The target is the quercetin 2,3-dioxygenase C-terminal cupin domain-containing protein from Pseudonocardiaceae.

Target sequence: MSAGVFHLGEPGEIDPRAVLTGPLSAIRRVRLGAGESVELRAEGVEFSFFVLAGGGTAVTSATEVGLHEGVSVTAPLGTVLTVAAGADGLEYFLVQLDVPDRGGS

Starting binder sequence: SPRRRRIVLRKRVTVDGREQEIIILAADDDSDEVIERLIRYAAALVLKEGPQRIIYDPESGNVIVIEL

Predicted structure:
Amino acid sequence: MSAGVFHLGEPGEIDPRAVLTGPLSAIRRVRLGAGESVELRAEGVEFSFFVLAGGGTAVTSATEVGLHEGVSVTAPLGTVLTVAAGADGLEYFLVQLDVPDRGGS
Amino acid sequence: SPRRRRIVLRKRVTVDGREQEIIILAADDDSDEVIERLIRYAAALVLKEGPQRIIYDPESGNVIVIEL
Repeated sequence: MSAGVFHLGEPGEIDPRAVLTGPLSAIRRVRLGAGESVELRAEGVEFSFFVLAGGGTAVTSATEVGLHEGVSVTAPLGTVLTVAAGADGLEYFLVQLDVPDRGGS
Repeated sequence: SPRRRRIVLRKRVTVDGREQEIIILAADDDSDEVIERLIRYAAALVLKEGPQRIIYDPESGNVIVIEL
């Protein structure tokens, strides 16, 4: 058994594959300024994020989720989610997990 | 054709006096196995104490600690 300690006190990214063999492929801390948005695409992956500060919305074609500190959103393979910061900005912690894509033809 | 993702679980929990809200998205045709996996991911993100996350990989026996 081995261990690593990583610091994400500021926005950034850690590559967990350096120390883990499971499906975890990315760990990110992201800060969006007021009115900024990003599109999260679960291509070959699933993801989960937790709101650390601020607020905003997470939107798919079918639904809208309000974001504030303490909200987490978990999304399966193939999800496209637009995350938009509100007036106070938005900061979140995200993990990304690989899913073997055996999608049909 | 694009699959629509909808909220399949919305749950509020209180951890150490802090309210947290868990939201899980899925498509209508996602299996129970997929939904159960997503629930496990969400449960791992529930803040318990302080700004640390401990990620344990039982297959390798490796551990990482993320200080936020």

All structures and binding effects described here are computed predictions, not laboratory measurements.

## Variant 1: L45A

For L45A, predicted binding is lower than for the starting design, which remains the current lead. L45, on the binder's helix, rests against target S48, F49 and F93, while alanine only grazes target F50. This largely aromatic patch seems to need a longer hydrophobic side chain.

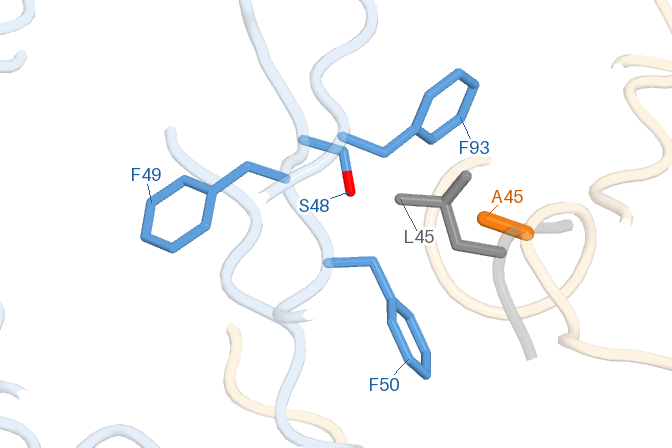
L45A beside target S48, F49, F50 and F93, with the old side chain gray, the new one orange and target residues blue. Throughout, dashed lines are the polar contacts of just the one model drawn; the text goes by what most predictions agree on, which may be fewer bonds.

## Variant 2: Q20A/Y56F

Introduced into the current lead, Q20A/Y56F produces a predicted gain in binding, and both replacements are carried forward. In binder strand 2, A20 gives up most of the glutamine's contact with target F50 and G70, while binder L45 and V46 now reach F50. Position 56, in strand 3, has no lasting target contact before or after. Closer packing around F50 may help, but neither replacement is tested alone.

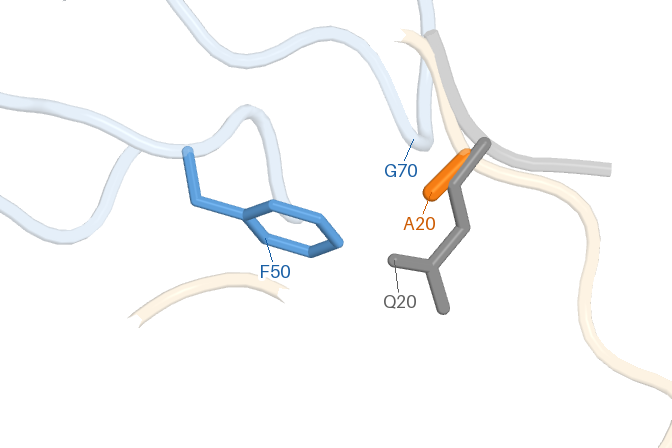
Q20A beside target F50 and G70.

## Variant 3: R37K/F56A

With R37K/F56A in place, the binder is predicted to underperform the current lead by a wide margin. On the helix, K37 keeps the arginine's salt bridge to target E46, though binder L38 loses touch with that residue. Neither F56 nor A56 holds a target contact, so the interface explains little of the drop. Removing the ring may weaken the binder's own fold.

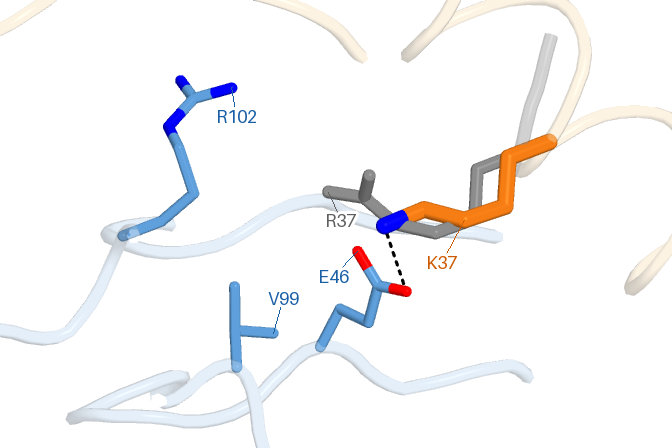
R37K with target E46, V99 and R102.

## Variant 4: E59R

For E59R, predicted binding is steady, and the current lead stays. The binder's loop glutamate lies against target G22, whereas arginine just brushes target T21. Neither forms a salt bridge, which may be why reversing the charge matters little.

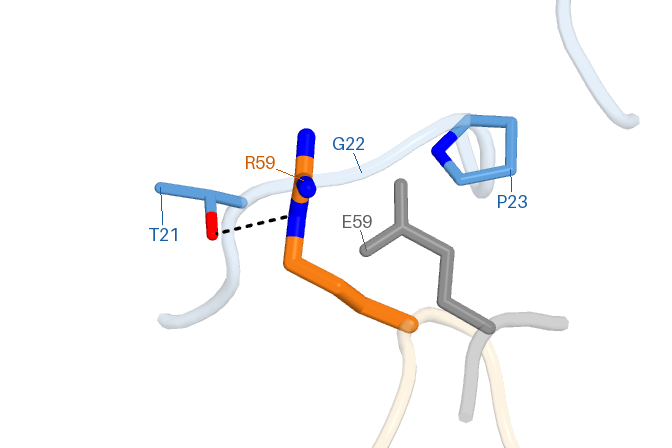
E59R near target T21, G22 and P23.

## Variant 5: I24R

Introduced into the current lead, I24R produces a large predicted loss in binding. I24, in binder strand 2, sits against target T74, and with arginine no reliable complex is modelled. A long, charged side chain probably fits poorly where a compact hydrophobic one supports the strand.

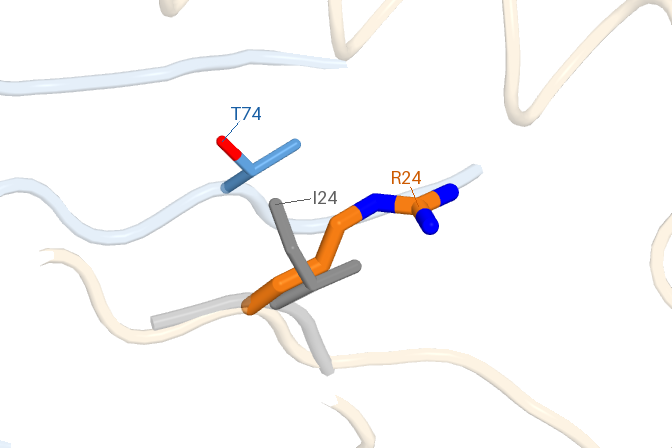
I24R beside target T74.

## Variant 6: L25Y/V63E

With L25Y/V63E in place, the binder is predicted to fall far short of the current lead, and its placement is uncertain. In the lead, binder L25 contacts target V73 and A75 and pairs its backbone with T74, while binder V63, in strand 4, pairs with target A3. Tyrosine's bulk or glutamate's charge could disturb these pairings.

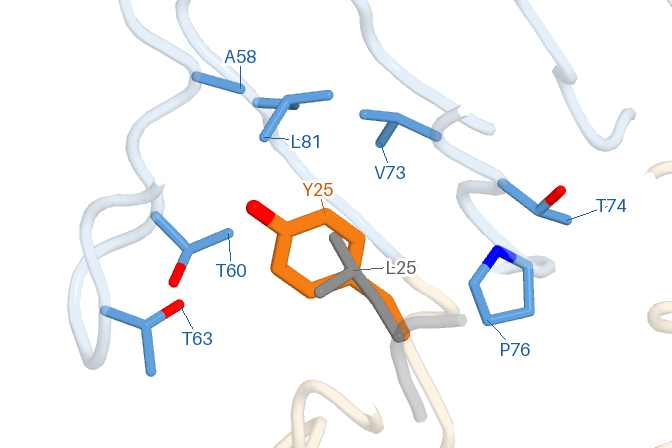
L25Y among target T60, T63, V73, T74 and L81.

## Variant 7: D30A

For D30A, predicted binding is much lower. The binder's loop aspartate only grazes target P76, and alanine makes no lasting contact. So small a change at the interface does not explain the result; aspartate may help shape the binder's loop.

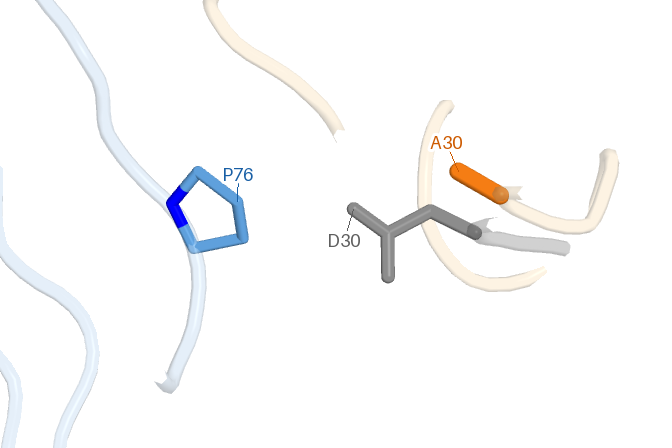
D30A near target P76.

## Variant 8: A26L/E59K

Introduced into the current lead, A26L/E59K produces a large predicted loss in binding, with no dependable binding mode. In the lead, A26 of binder strand 2 lightly touches target P76, and binder E59 meets target G22. Since position 59 tolerates arginine, crowding by leucine is the likelier cause, though it is not isolated.

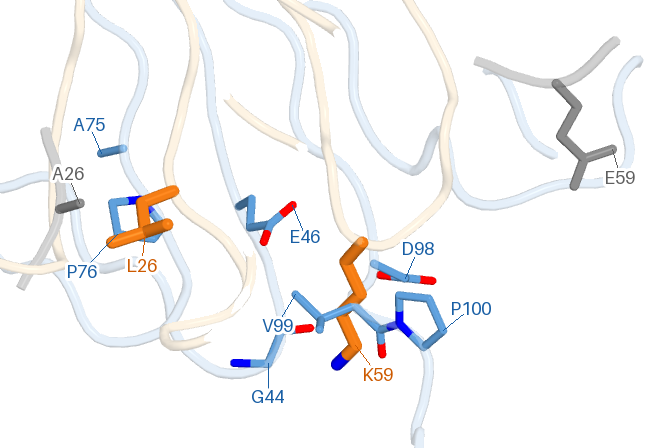
A26L/E59K laid onto the earlier pose, with target E46, A75, P76 and D98.

## Variant 9: I24M/F56M/E67P

With I24M/F56M/E67P in place, the binder is predicted to do far worse than the current lead and cannot be placed reliably. In the lead, binder I24 touches target T74, and F56 has no regular target partner. E67, in binder strand 4, pairs with the backbone of target F6 and L8 and hydrogen bonds to H7. Proline lacks the amide hydrogen for such pairing, but either methionine could also contribute.

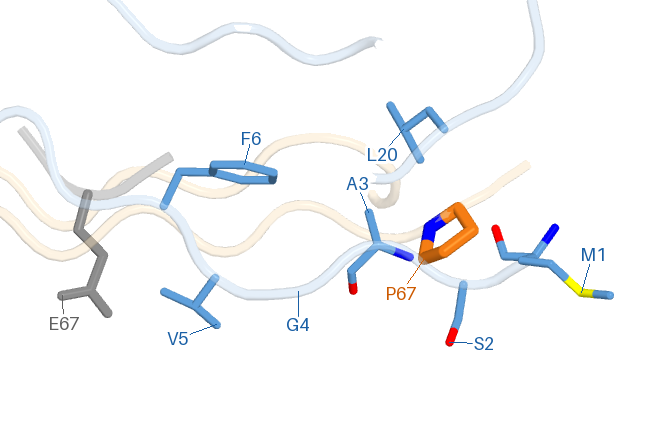
E67P laid onto the earlier pose, with target M1 through F6 and L20.

## Variant 10: I23T/D30L

For I23T/D30L, predicted binding is much lower, and no convincing complex emerges. I23, in binder strand 2, normally nestles against target V65 and V73 while pairing with S72 and T74. Threonine puts a hydroxyl into that hydrophobic spot. The variant also removes binder D30, near target P76, whose loss is already costly in D30A, so either replacement could be responsible.

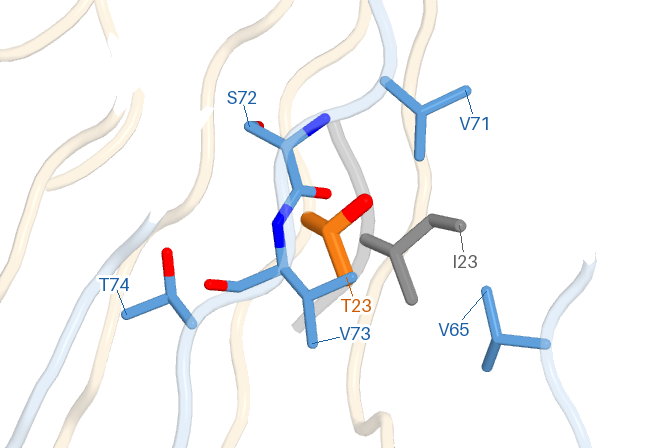
I23T laid onto the earlier pose, with target V65 and V71 through T74.

## Variant 11: L25I/E59R

Introduced into the current lead, L25I/E59R produces a predicted loss in binding. Binder I25 keeps its backbone pairing with target T74 and its contact with V73, but trades A75 for T60. Binder R59 leaves target G22 for P23 and a hydrogen bond to the D98 backbone. E59R alone is neutral, which suggests that isoleucine's branching fits less well than leucine's.

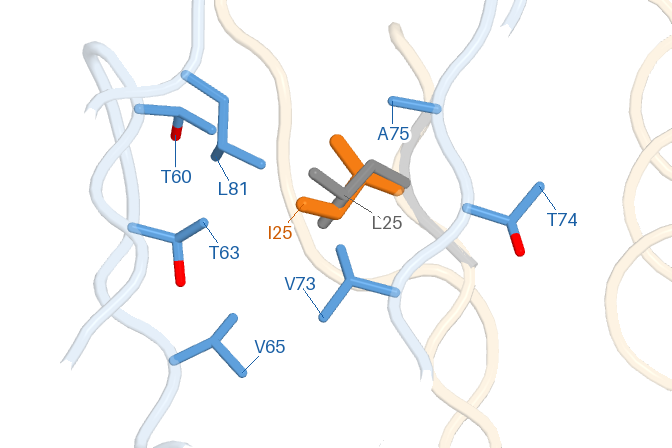
L25I among target T60, V73, T74 and A75.

## Variant 12: E21H/E67H

With E21H/E67H in place, the binder is predicted to trail the current lead by far, with no settled position on the target. Both binder glutamates lie in paired strands: E21 joins target G70 and S72, and E67 joins target F6 and L8. Histidine can make the same backbone bonds, so ring shape or lost charge may be at fault, at either site.

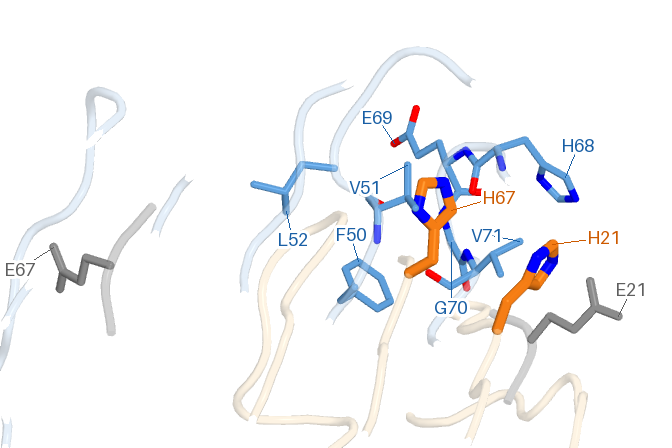
E21H/E67H laid onto the earlier pose, with target F50, L52, G70 and V71.

## Variant 13: I23S

For I23S, predicted binding is much lower, and the modelled complex is unreliable. Small, polar serine cannot cover target V65 and V73 as isoleucine does. This single replacement suggests that the strand pairing with target S72 and T74 depends on hydrophobic support from binder position 23.

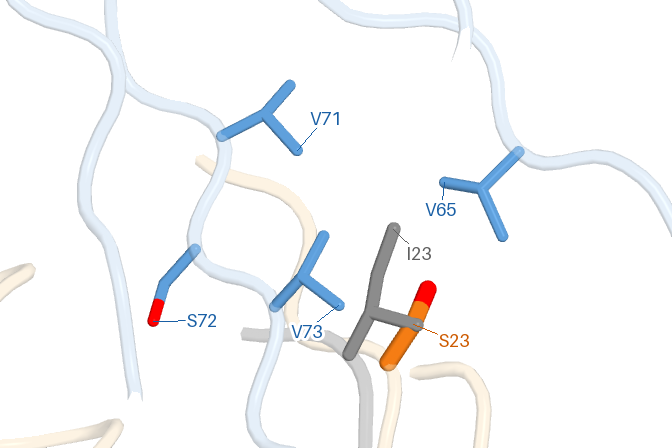
I23S beside target V65, V71, S72 and V73.

## Variant 14: L68D

Introduced into the current lead, L68D produces a large predicted gain in binding and is carried forward. The binder's terminal leucine lies against target R29, L52 and F93, whereas aspartate only brushes target M1, and the pose shifts. Binder F56 now meets target R29 and L52, and binder I54 reaches target V95. In exchange, binder I64 leaves target F6 and L20, and binder V65 loses its backbone pairing with F6. A charged terminus plausibly avoids the hydrophobic patch and frees it for strand 3.

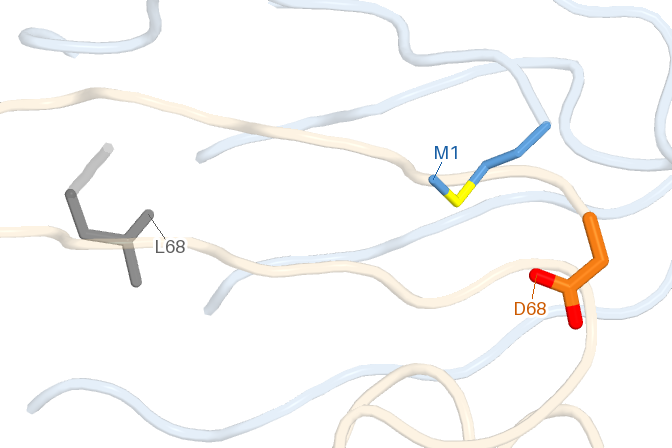
L68D near target M1, with the old binder laid onto the new pose.

## Variant 15: R5I/Y41R/Q52L

With R5I/Y41R/Q52L in place, the binder is predicted to outperform the current lead, and all three are kept. In binder strand 1, I5 packs against target T60 and T79, losing the arginine's hydrogen bonds to L77 and T79; binder R3 takes over the bond to L77. On the helix, R41 turns the tyrosine's packing against target E46 into a salt bridge and adds a hydrogen bond to the D98 backbone. In strand 3, L52 only skims target P23, where glutamine made firmer contact, and L97. The salt bridge is a plausible source of the gain, but no replacement is isolated.

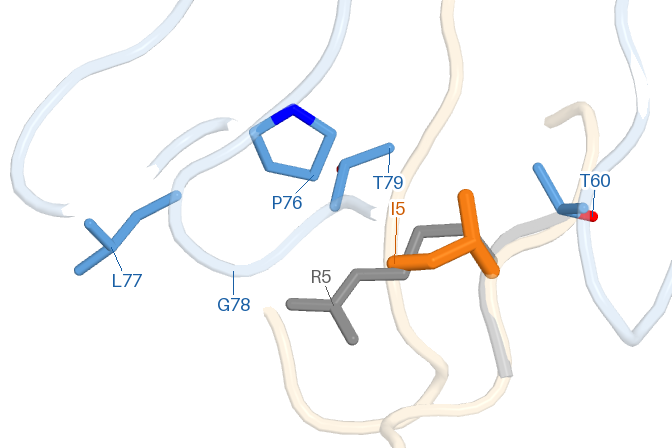
R5I with target T60 and P76 through T79.

## Variant 16: F56Y/N62Y

For F56Y/N62Y, predicted binding is steady, so neither replacement is kept. Binder Y56 retains the ring's contacts with target L52 and F93 and adds hydrogen bonds to R29 and the L8 backbone. In strand 4, Y62 rests on target H7, which asparagine hardly reaches, while binder V63 loses target L8. The new contacts may merely offset that loss and the cost of burying a hydroxyl.

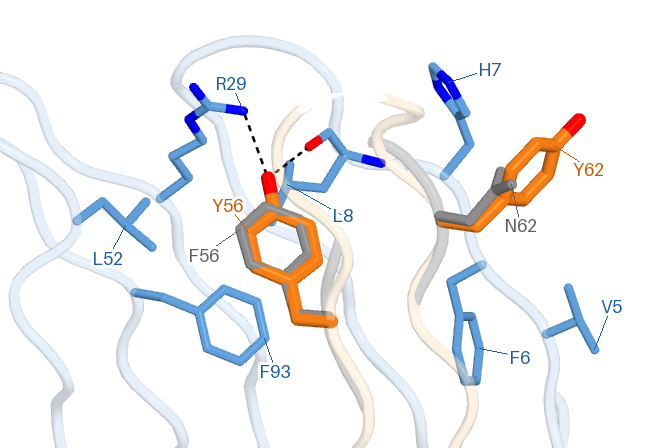
F56Y/N62Y with target H7, L8, R29, L52 and F93.

## Variant 17: A26P/F56M/V65T

Introduced into the current lead, A26P/F56M/V65T produces a large predicted loss in binding, leaving no trustworthy pose. Proline could distort binder strand 2 near target P76. Methionine removes the ring lying against target R29, L52 and F93, and threonine adds polarity where binder V65 meets target F6, L20 and L24. Their effects cannot be separated.

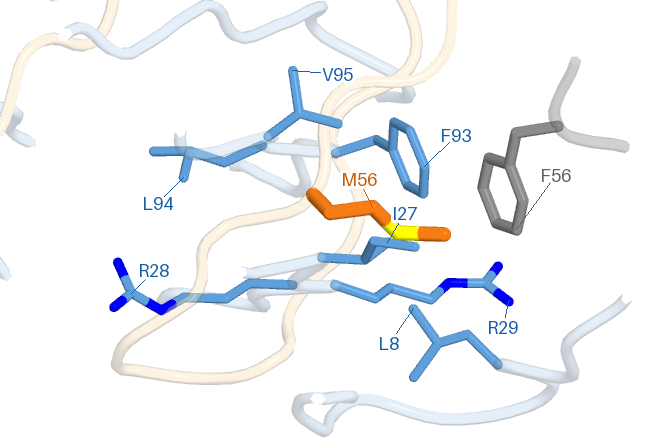
F56M laid onto the earlier pose, with target L8, R29, F93 and V95.

## Variant 18: D68E

With D68E in place, the binder is predicted to match the current lead, which keeps D68. The longer glutamate makes fuller contact with target M1 at the same charge, apparently to little effect.

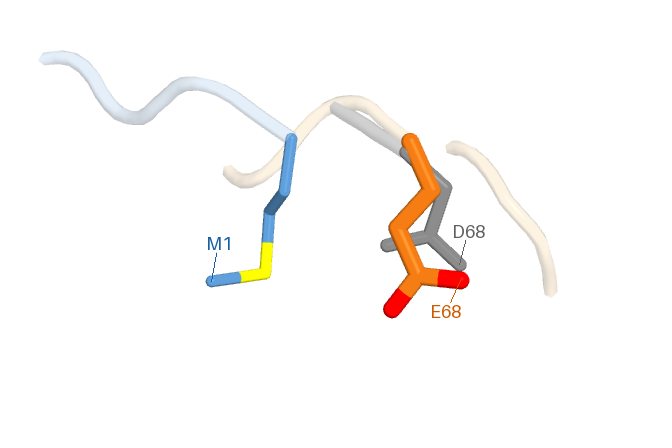
D68E beside target M1.

## What the target wants

The best design is variant 15, carrying R5I/Q20A/Y41R/Q52L/Y56F/L68D. It is predicted to bind far better than the starting design, with a confidently modelled interface.

Final binder sequence: SPRRIRIVLRKRVTVDGREAEIIILAADDDSDEVIERLIRRAAALVLKEGPLRIIFDPESGNVIVIED

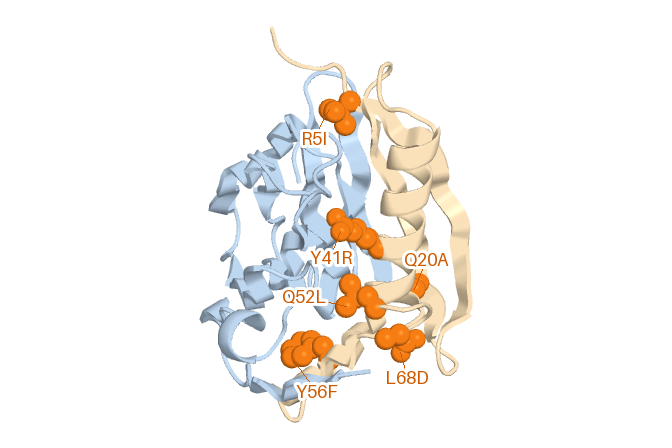
The final complex, with the target pale blue, the binder pale orange and side chains that differ from the start as orange spheres.

The predictions favor a binder that pairs with two target strands. Binder E21, I23 and L25 follow target G70 to T74, with isoleucine at 23 and probably leucine at 25 supplying hydrophobic support. Binder G61, V63, V65 and E67 pair with target L8, F6, G4 and S2, running opposite to their starting direction.

Between these strands, the predictions favor hydrophobic cover for the target's face: binder L45 on F50 and F93, I54 on F93 and V95, and an aromatic residue at 56 on L52 and F93. The best design also sets binder R37 and R41 against target E46, and either acidic residue serves at position 68.

On the binder, the predictions argue against shrinking L45, making position 23 small and polar, putting arginine at 24, removing D30 or restoring leucine at 68. Prolines in the pairing strands and bulkier residues at 25 or 26 also look risky, although they appear only alongside other replacements.